The target is a response regulator receiver domain protein from Holdemania. Its site combines a hydrophobic patch, where a strand edge meets a C-terminal helix, with charged side chains around the rim. The binder is a 73-residue helical minibinder.

Target sequence: MNHIAIIEDELETAHQYHDLLESYLHQRQRCAVIDLYPQGKTFLESFRKQYDLLLMDIQMDEMDGIETARYVRKQDPEVCLIFITSMEQFAIQGYQVEAFRYLLKPLNPEELFSALDKAYARIDKAAPQRILIRTLEGETQLEVNQIEYAEIRQRQLWIHCGVQLYRCNMTLNRFEELLNNPDFFRCHEGYLIHMKYVRRFGRQEVIMNSEAVIPVSRMKKNDFLAAFARYVGARQDV

Starting binder: MKELIILIVDKLYDKLGLDEIDPETMDMVDVAQQIADQKKDKMSPEDYKKYLEKQADEFIEEYKKWMEAKANQ

This is the structural model for those sequences.
């Protein structure tokens, strides 16, 4: 569940931003908690690094948005910050507080939605997916980004996370469903690989970053080629 | 559809004798497939098959040049 704050001292304007943001969330089938703050000072008193995104008007009566953002950055250098202003001269100051985007009034919904799409892309990549797994040693949370591959060995599921190795009484099918993550590919009846960790591949096998050699079944070969090509073509290395 | 991807990968193995293919190569292959996808509905199925074979052969020739340039870096 994402948390978003709107900091704007004009009530009608704050409601307009709220309505636009709710329209965006509905249209993209996303959920978020949206908090409204009429003053930068009140916002800062409540701020505990709980937000993924801030929509902040620069022009506020008691404390302007740039000053508010400076205090935010002292505590949270990562939160996505979108400024909204009627005046172009604040653009340089927005750069100095590392604003993610700087939007001019009157607010164009297309420009706001585009900025939100990019902000969410950054938020989604920064938020690690975790899954709760019952291993033979007990329940543990695994960071999905750290899972290199999983295999069936000795009738047990073995999950490889770098040097950590977890054993589970779970089928590979069930594990694949639990992950529900398109970056994983079932290359063999006994193996599920995380394509992020594929270093290279040959005719019937994949070589992982760990140097593990994992078979690709004949029936999965063409599907693997298509999936891997799509995976590497879609990723963005910034 | 993935038809050009399969043709190119088969030729990388068979004509260039590669043992392994890396992600950088597959990124190039994906670009070739995306271009082919845009052409599929603009020609007959028979002409499309000929087009794909031609594109796979051209890819292999350009890939050889790329490999030679990379080796000289």
């Amino acid at each position: 569940m994402n948390h978003i704050a709107i900091i704007e001292d004009e009530l009608e304007t704050a409601h307009q931003y709220h309505d636009l943001l709710e329209s965006y969330l509905h249209q993209r089938q996303r959920c978020a908690v949206i908090d409204l703050y009429p003053q930068g000072k009140t916002f800062l008193e409540s701020f505990r690094k709980q937000y993924d995104l801030l929509l902040m008007d620069i022009q506020m009566d008691e404390m302007d948005g740039i000053e508010t953002a400076r205090y935010v950055r002292k505590q949270d250098p990562e939160v996505c910050l979108i400024f909204i202003t009627s005046m172009e001269q604040f653009a340089i100051q927005g750069y100095q507080v590392e604003a993610f985007r700087y939007l001019l009034k009157p607010l164009n919904p297309e420009e706001l939605f585009s900025a939100l799409d990019k902000a969410y892309a950054r938020i989604d990549k920064a938020a690690p997916q975790r899954i709760l797994i019952r291993t033979l040693e007990g329940e543990t949370q695994l960071e999905v980004n750290q899972i290199e591959y999983a295999e069936i060995r000795q009738r047990q599921l073995w999950i490889h996370c770098g040097v950590q190795l977890y054993r589970c009484n779970m089928t590979l099918n069930r594990f694949e469903e639990l992950l529900n993550n398109p970056d994983f590919f079932r290359c063999h009846e006994g193996y599920l690989i995380h394509m992020k960790y594929v270093r290279r591949f040959g005719r019937q096998e994949v070589i992982m970053n760990s140097e593990a050699v994992i078979p690709v079944s004949r029936m999965k070969k063409n599907d693997f080629l298509a999936a891997f090509a799509r995976y590497v073509g879609a990723r963005q290395d910034v | 559809m993935k038809e050009l991807i399969i043709l190119i990968v088969d030729k990388l193995y068979d004509k260039l004798g590669l043992d392994e293919i890396d992600p950088e190569t597959m990124d190039m292959v994906d670009v070739a497939q995306q271009i082919a996808d845009q052409k599929k509905d603009k020609m007959s199925p028979e002409d499309y098959k000929k087009y794909l074979e031609k594109q796979a052969d051209e890819f292999i020739e350009e890939y050889k040049k790329w490999m030679e340039a990379k080796a000289n870096q």

Every structure and every effect on binding here is computed, not measured. Each trial makes replacements in the reference, meaning the best binder so far, initially the starting design.

## Trial 1: I6R, D27N

Carrying I6R and D27N, the binder is predicted to bind about as well as the reference. Arginine loosens the first helix's contact with target N222, while asparagine, like aspartate, only grazes target V232 and G233. New contacts with target I92 and L104 bring no net gain, so the reference stays.

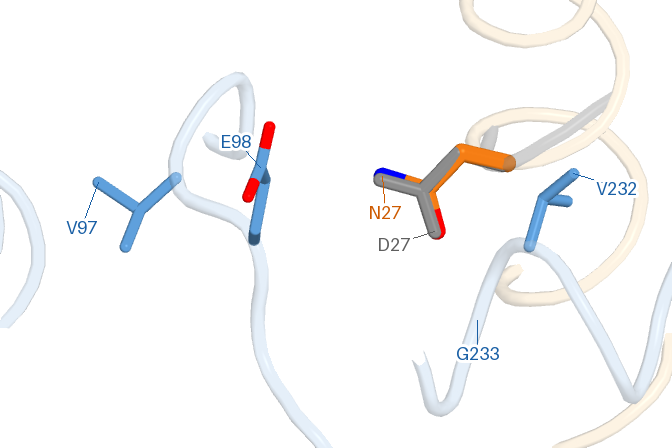
D27N near target E98, V232 and G233, with the old binder laid onto the new pose (old side chain gray, new orange, target residues blue). Throughout, dashed lines are the polar contacts of just the one model drawn; the description keeps to bonds found in a majority of the models.

## Trial 2: Y13Q, D19W, D30Y

With Y13Q, D19W and D30Y installed, the design is expected to prove an inferior binder. In the reference, binder Y13 lies against target G202 and R203, D19 skims the same stretch, and D30 meets target A229. The variant cannot be placed reliably, so contacts cannot identify the culprit. It is dropped.

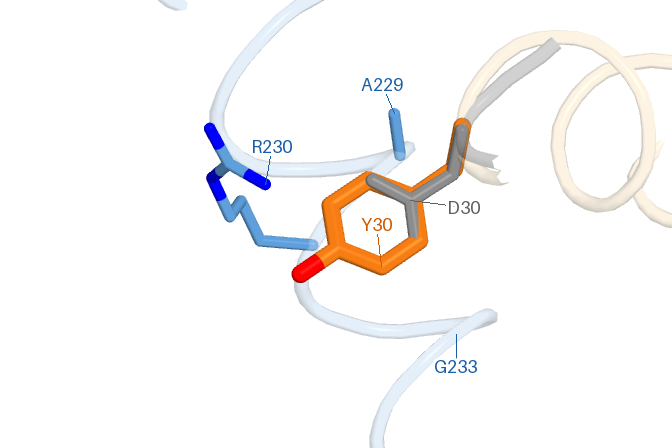
D30Y near target A229, R230 and G233, with the variant laid onto the earlier pose.

## Trial 3: E20V, I21T

Swapping in E20V and I21T leaves a weaker predicted binder. In the reference's loop, E20 forms a salt bridge with target R200, and I21 hydrogen-bonds to target F201, backbone to backbone. Valine cannot keep that charge pair, but the variant's position is too uncertain to establish a cause. Neither replacement is kept.

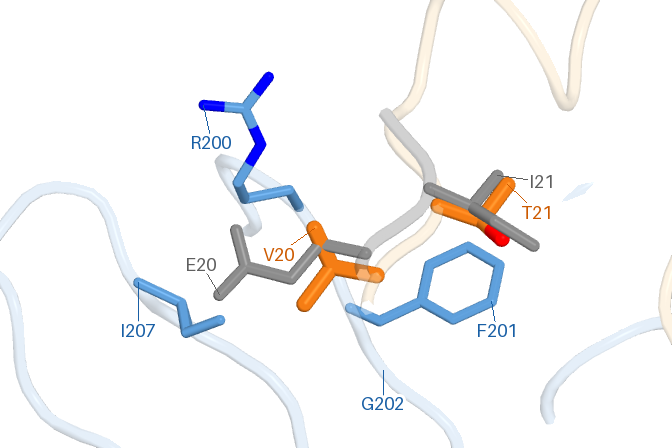
E20V and I21T near target R200, F201 and I207, with the variant laid onto the earlier pose.

## Trial 4: Y13F, V31A

For Y13F with V31A, predicted affinity is greatly improved over the reference. Binder residue 13 gives up its hydrogen bond to the target G202 backbone but now rests against target F201. In the second helix, A31 settles against target A91 and Y102, where valine had no stable contact. Binder Q38 and F59 also gain contacts with target L104 and I92, respectively.

Better aromatic packing and a closer approach of the helix are both plausible, and the trial cannot separate them. This becomes the reference.

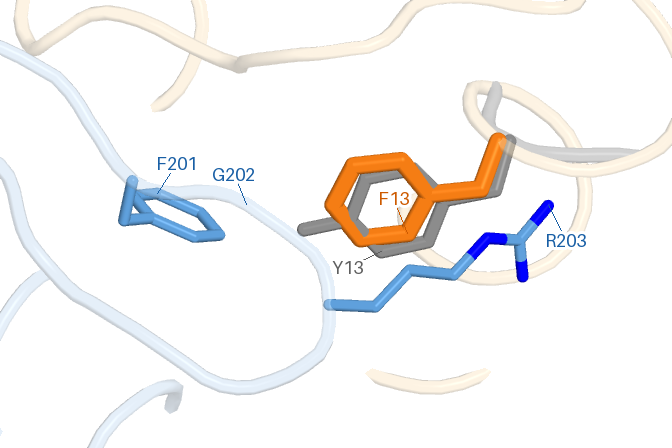
Y13F near target F201, G202 and R203, with the old binder laid onto the new pose.

## Trial 5: D14Q, A32V, E58Q

The binder bearing D14Q, A32V and E58Q is modelled to stick less well than the reference. Binder residue 14 loses its salt bridge to target R203, and residue 58, in the third helix, loses its hydrogen bond to target Q89. Residue 32 makes little contact either way. The blame cannot be apportioned, and the reference stands.

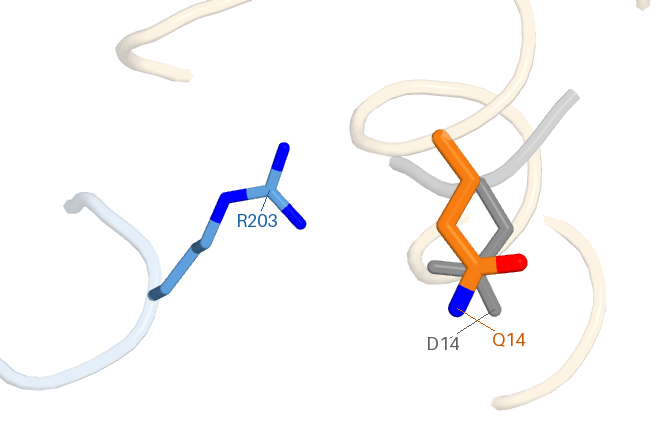
D14Q beside target R203.

## Trial 6: D27K

Placed in the reference, D27K seems favorable to predicted binding. The aspartate only brushes the surface near target E98. Lysine forms a salt bridge with that glutamate, lies along target V232 and V238, and hydrogen-bonds to the target R235 backbone. Since the variant containing D27N gains nothing, length and positive charge probably matter more than simply removing an acid. D27K is carried forward.

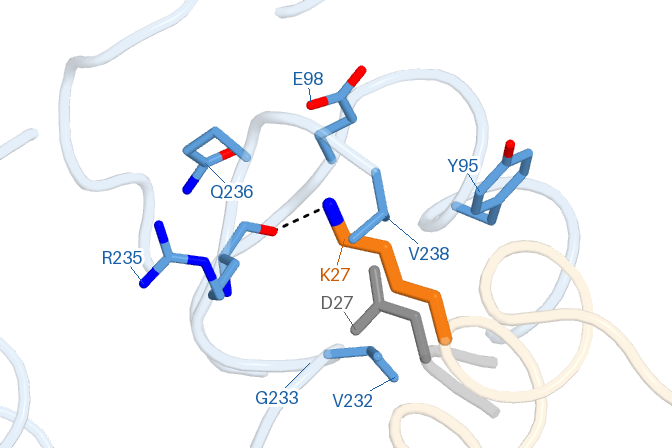
D27K among target E98, V232, R235 and V238.

## Trial 7: M26L

Carrying M26L, the binder is impaired in computed binding. Leucine keeps this second-helix position's contacts with target F201, F228 and A229 and adds V232. However, binder I5 loses target L225 and A229, and binder E20 loses target F201. The branched side chain may seat the binder differently, so methionine stays.

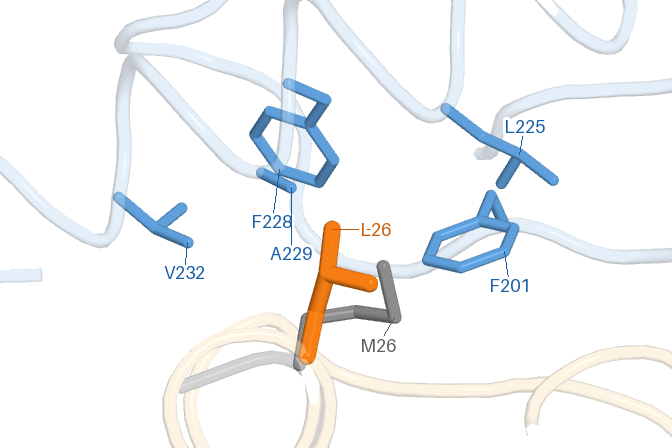
M26L among target F201, F228, A229 and V232.

## Trial 8: I5F, I21L, M28W

With I5F, I21L and M28W installed, the binder is predicted to be far inferior. In the reference, I5 meets target L225 and A229, I21 meets target F201, and M28 meets target I92 and Y95. Larger rings may crowd these surfaces, but the variant has no dependable placement to check this against. It is discarded.

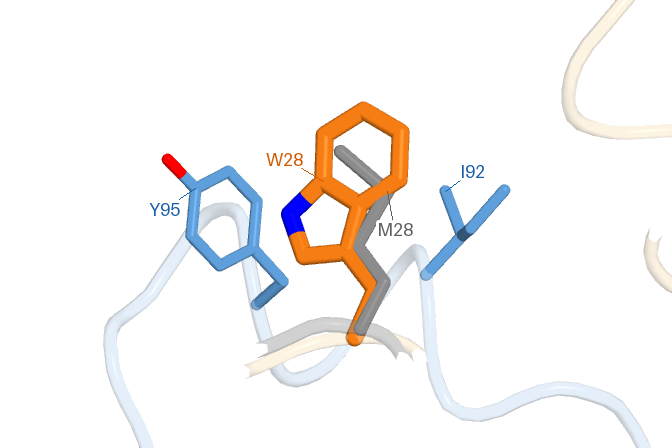
M28W beside target I92 and Y95.

## Trial 9: F13L, I21S

Swapping in F13L and I21S is expected to leave a much weaker binder. Both original side chains press against target F201, so shrinking them plausibly strips away its hydrophobic cover. No clear binding arrangement emerges, and the reference is unchanged.

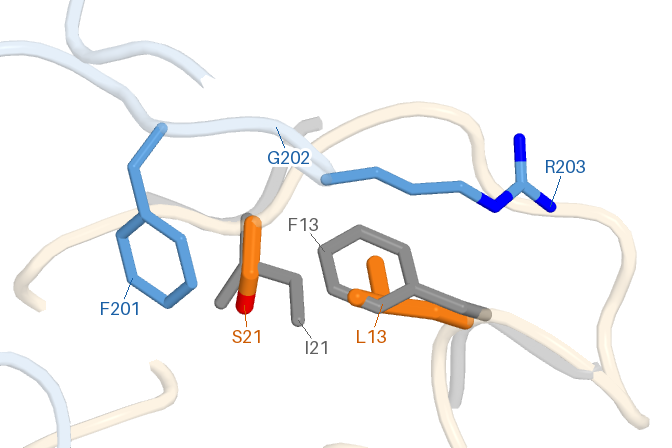
F13L and I21S near target F201, G202 and R203.

## Trial 10: F13Q, P23V, D30Y

For F13Q, P23V and D30Y, computed affinity is sharply diminished. Binder Q13 keeps target R203 but loses F201 and G202. Binder V23 touches target V232 instead of proline's partners R199, F228 and V238. Binder Y30 adds target R230, while binder K27 loses its hydrogen bond to target R235. Lost hydrophobic packing is a likely cause, and the set is dropped.

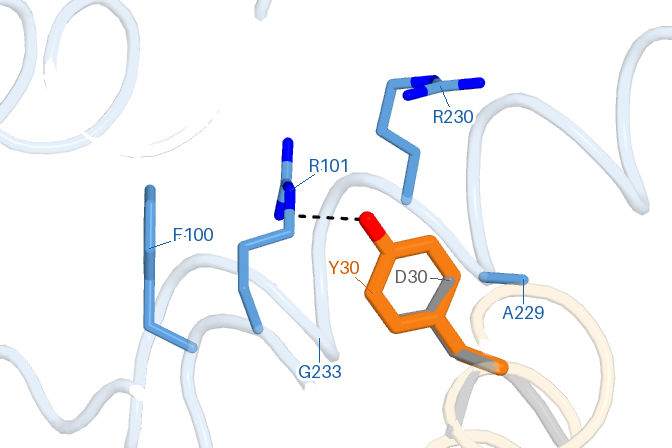
D30Y near target A229, R230 and G233.

## Trial 11: D19E, W66Y, A69E

The binder bearing D19E, W66Y and A69E is predicted to stick about as well as the reference. Binder loop residue 19 still only skims target F201 and G202. In the third helix, tyrosine preserves tryptophan's contact with target I92, and residue 69 has no lasting partner. None is adopted.

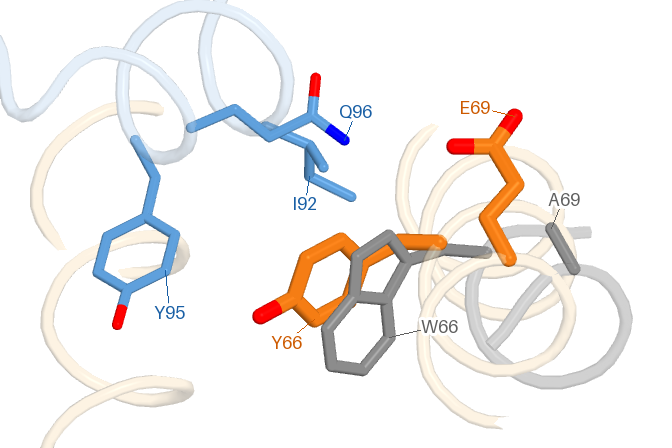
W66Y and A69E, shown with target I92, Y95 and Q96.

## Trial 12: F13D, P23Y, M26W

Together, F13D, P23Y and M26W appear highly unfavorable to modelled binding. Binder D13 disengages, Y23 shifts to target V232 and R235, and W26 keeps methionine's partners while adding target V232. Binder I5 and V9 both leave target L225, although binder E3 gains a salt bridge to target R230. Charge and bulk at the hydrophobic patch probably disturb the fit. The reference stays.

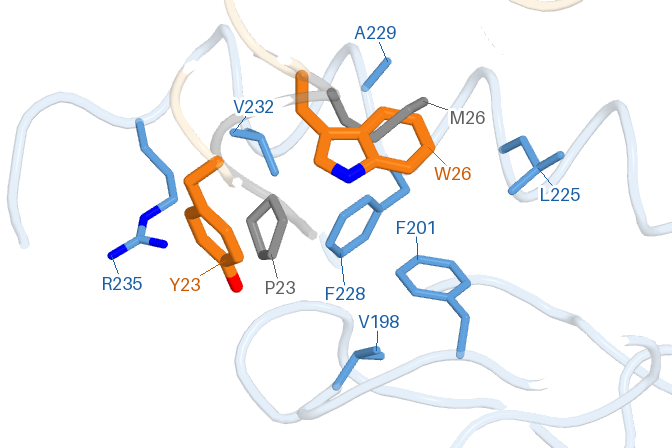
M26W and P23Y among target F201, F228, V232 and R235.

## Trial 13: M1G, E20Y, W66L

Carrying M1G, E20Y and W66L, the binder is improved in predicted binding. Binder Y20 trades the salt bridge with target R200 for a hydrogen bond to target E205, and lies across R200, F201, G202 and I207. At the binder's N-terminus, the G1 backbone gains a hydrogen bond to target R230, and K2 pairs with target D223. Binder L66 largely withdraws from target I92. No replacement can take sole credit, and all three enter the reference.

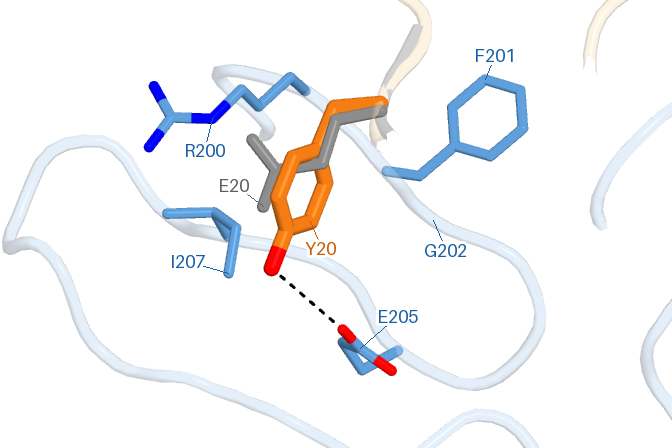
E20Y near target R200, F201, E205 and I207.

## Trial 14: M26V

With M26V installed, the design is expected to be an inferior binder. Valine still meets target F201, F228 and A229, but binder G1 loses target R230 and binder D30 loses target G233. As with leucine, contacts disappear elsewhere, suggesting that flexible, unbranched methionine lets the whole binder settle better. Methionine is retained.

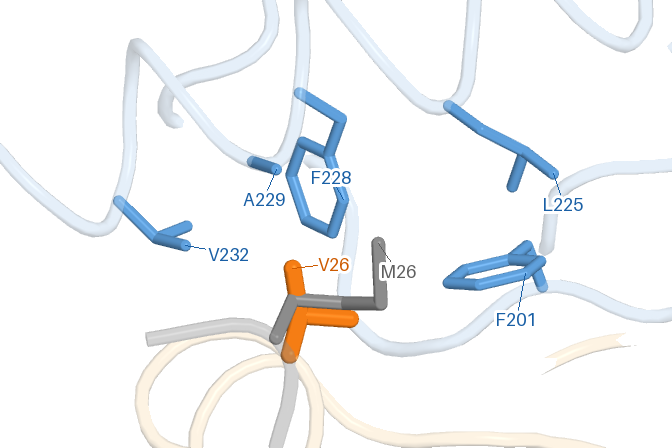
M26V among target F201, F228 and A229.

## Trial 15: D14S

Swapping in D14S leaves predicted binding about equally good. The salt bridge to target R203 goes, while binder Q34 gains a hydrogen bond to target R101. That bridge therefore looks dispensable, and its loss alone probably does not explain trial 5. The reference keeps D14.

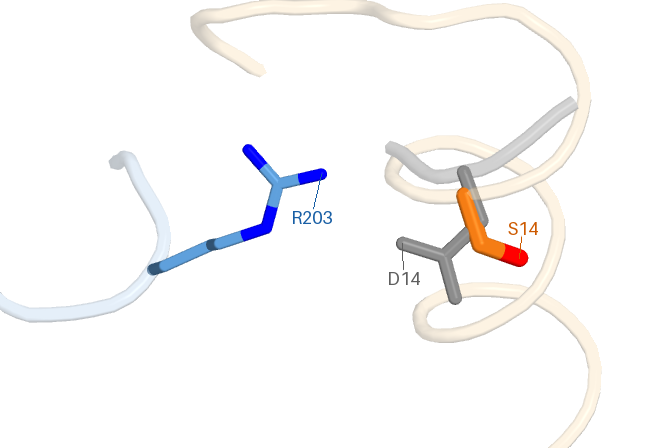
D14S beside target R203.

## What the predictions favor

The best design comes from trial 13 and carries M1G, Y13F, E20Y, D27K, V31A and W66L. Its interface is confidently modelled, and its predicted binding is far better than the start's.

Final binder: GKELIILIVDKLFDKLGLDYIDPETMKMVDAAQQIADQKKDKMSPEDYKKYLEKQADEFIEEYKKLMEAKANQ

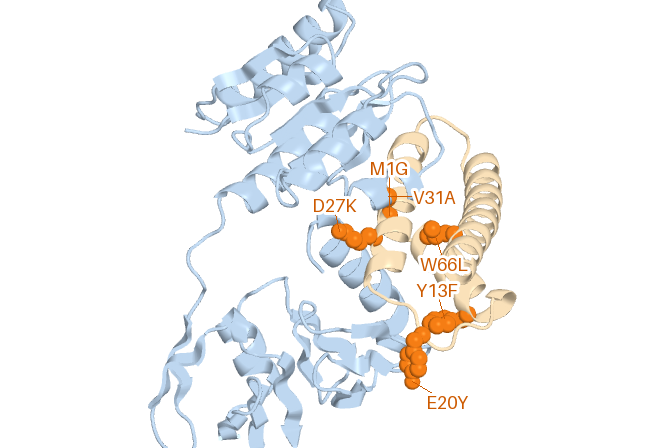
The final complex, with the target pale blue, the binder pale orange and side chains that differ from the start as orange spheres.

The predictions favor hydrophobic cover for target F201 and F228, supplied by binder F13, I21, P23 and M26, with I21 also bonding to the strand's backbone. Binder I5 and V9 extend that cover to target L225. The clearest single-position preferences in the binder are methionine over leucine or valine at 26, and lysine over aspartate at 27. In the final model, that lysine keeps target V232 and the R235 backbone, though not the E98 salt bridge.

An aromatic residue at binder position 20 and a small one at 31 are favored only as parts of combinations, while positions 14, 19, 66 and 69 look tolerant. The predictions argue against branching at 26 and, on the less direct evidence of grouped replacements, against losing the ring at 13, putting polar residues at 21, replacing the proline at 23, or adding bulky aromatics at 5, 26 and 28.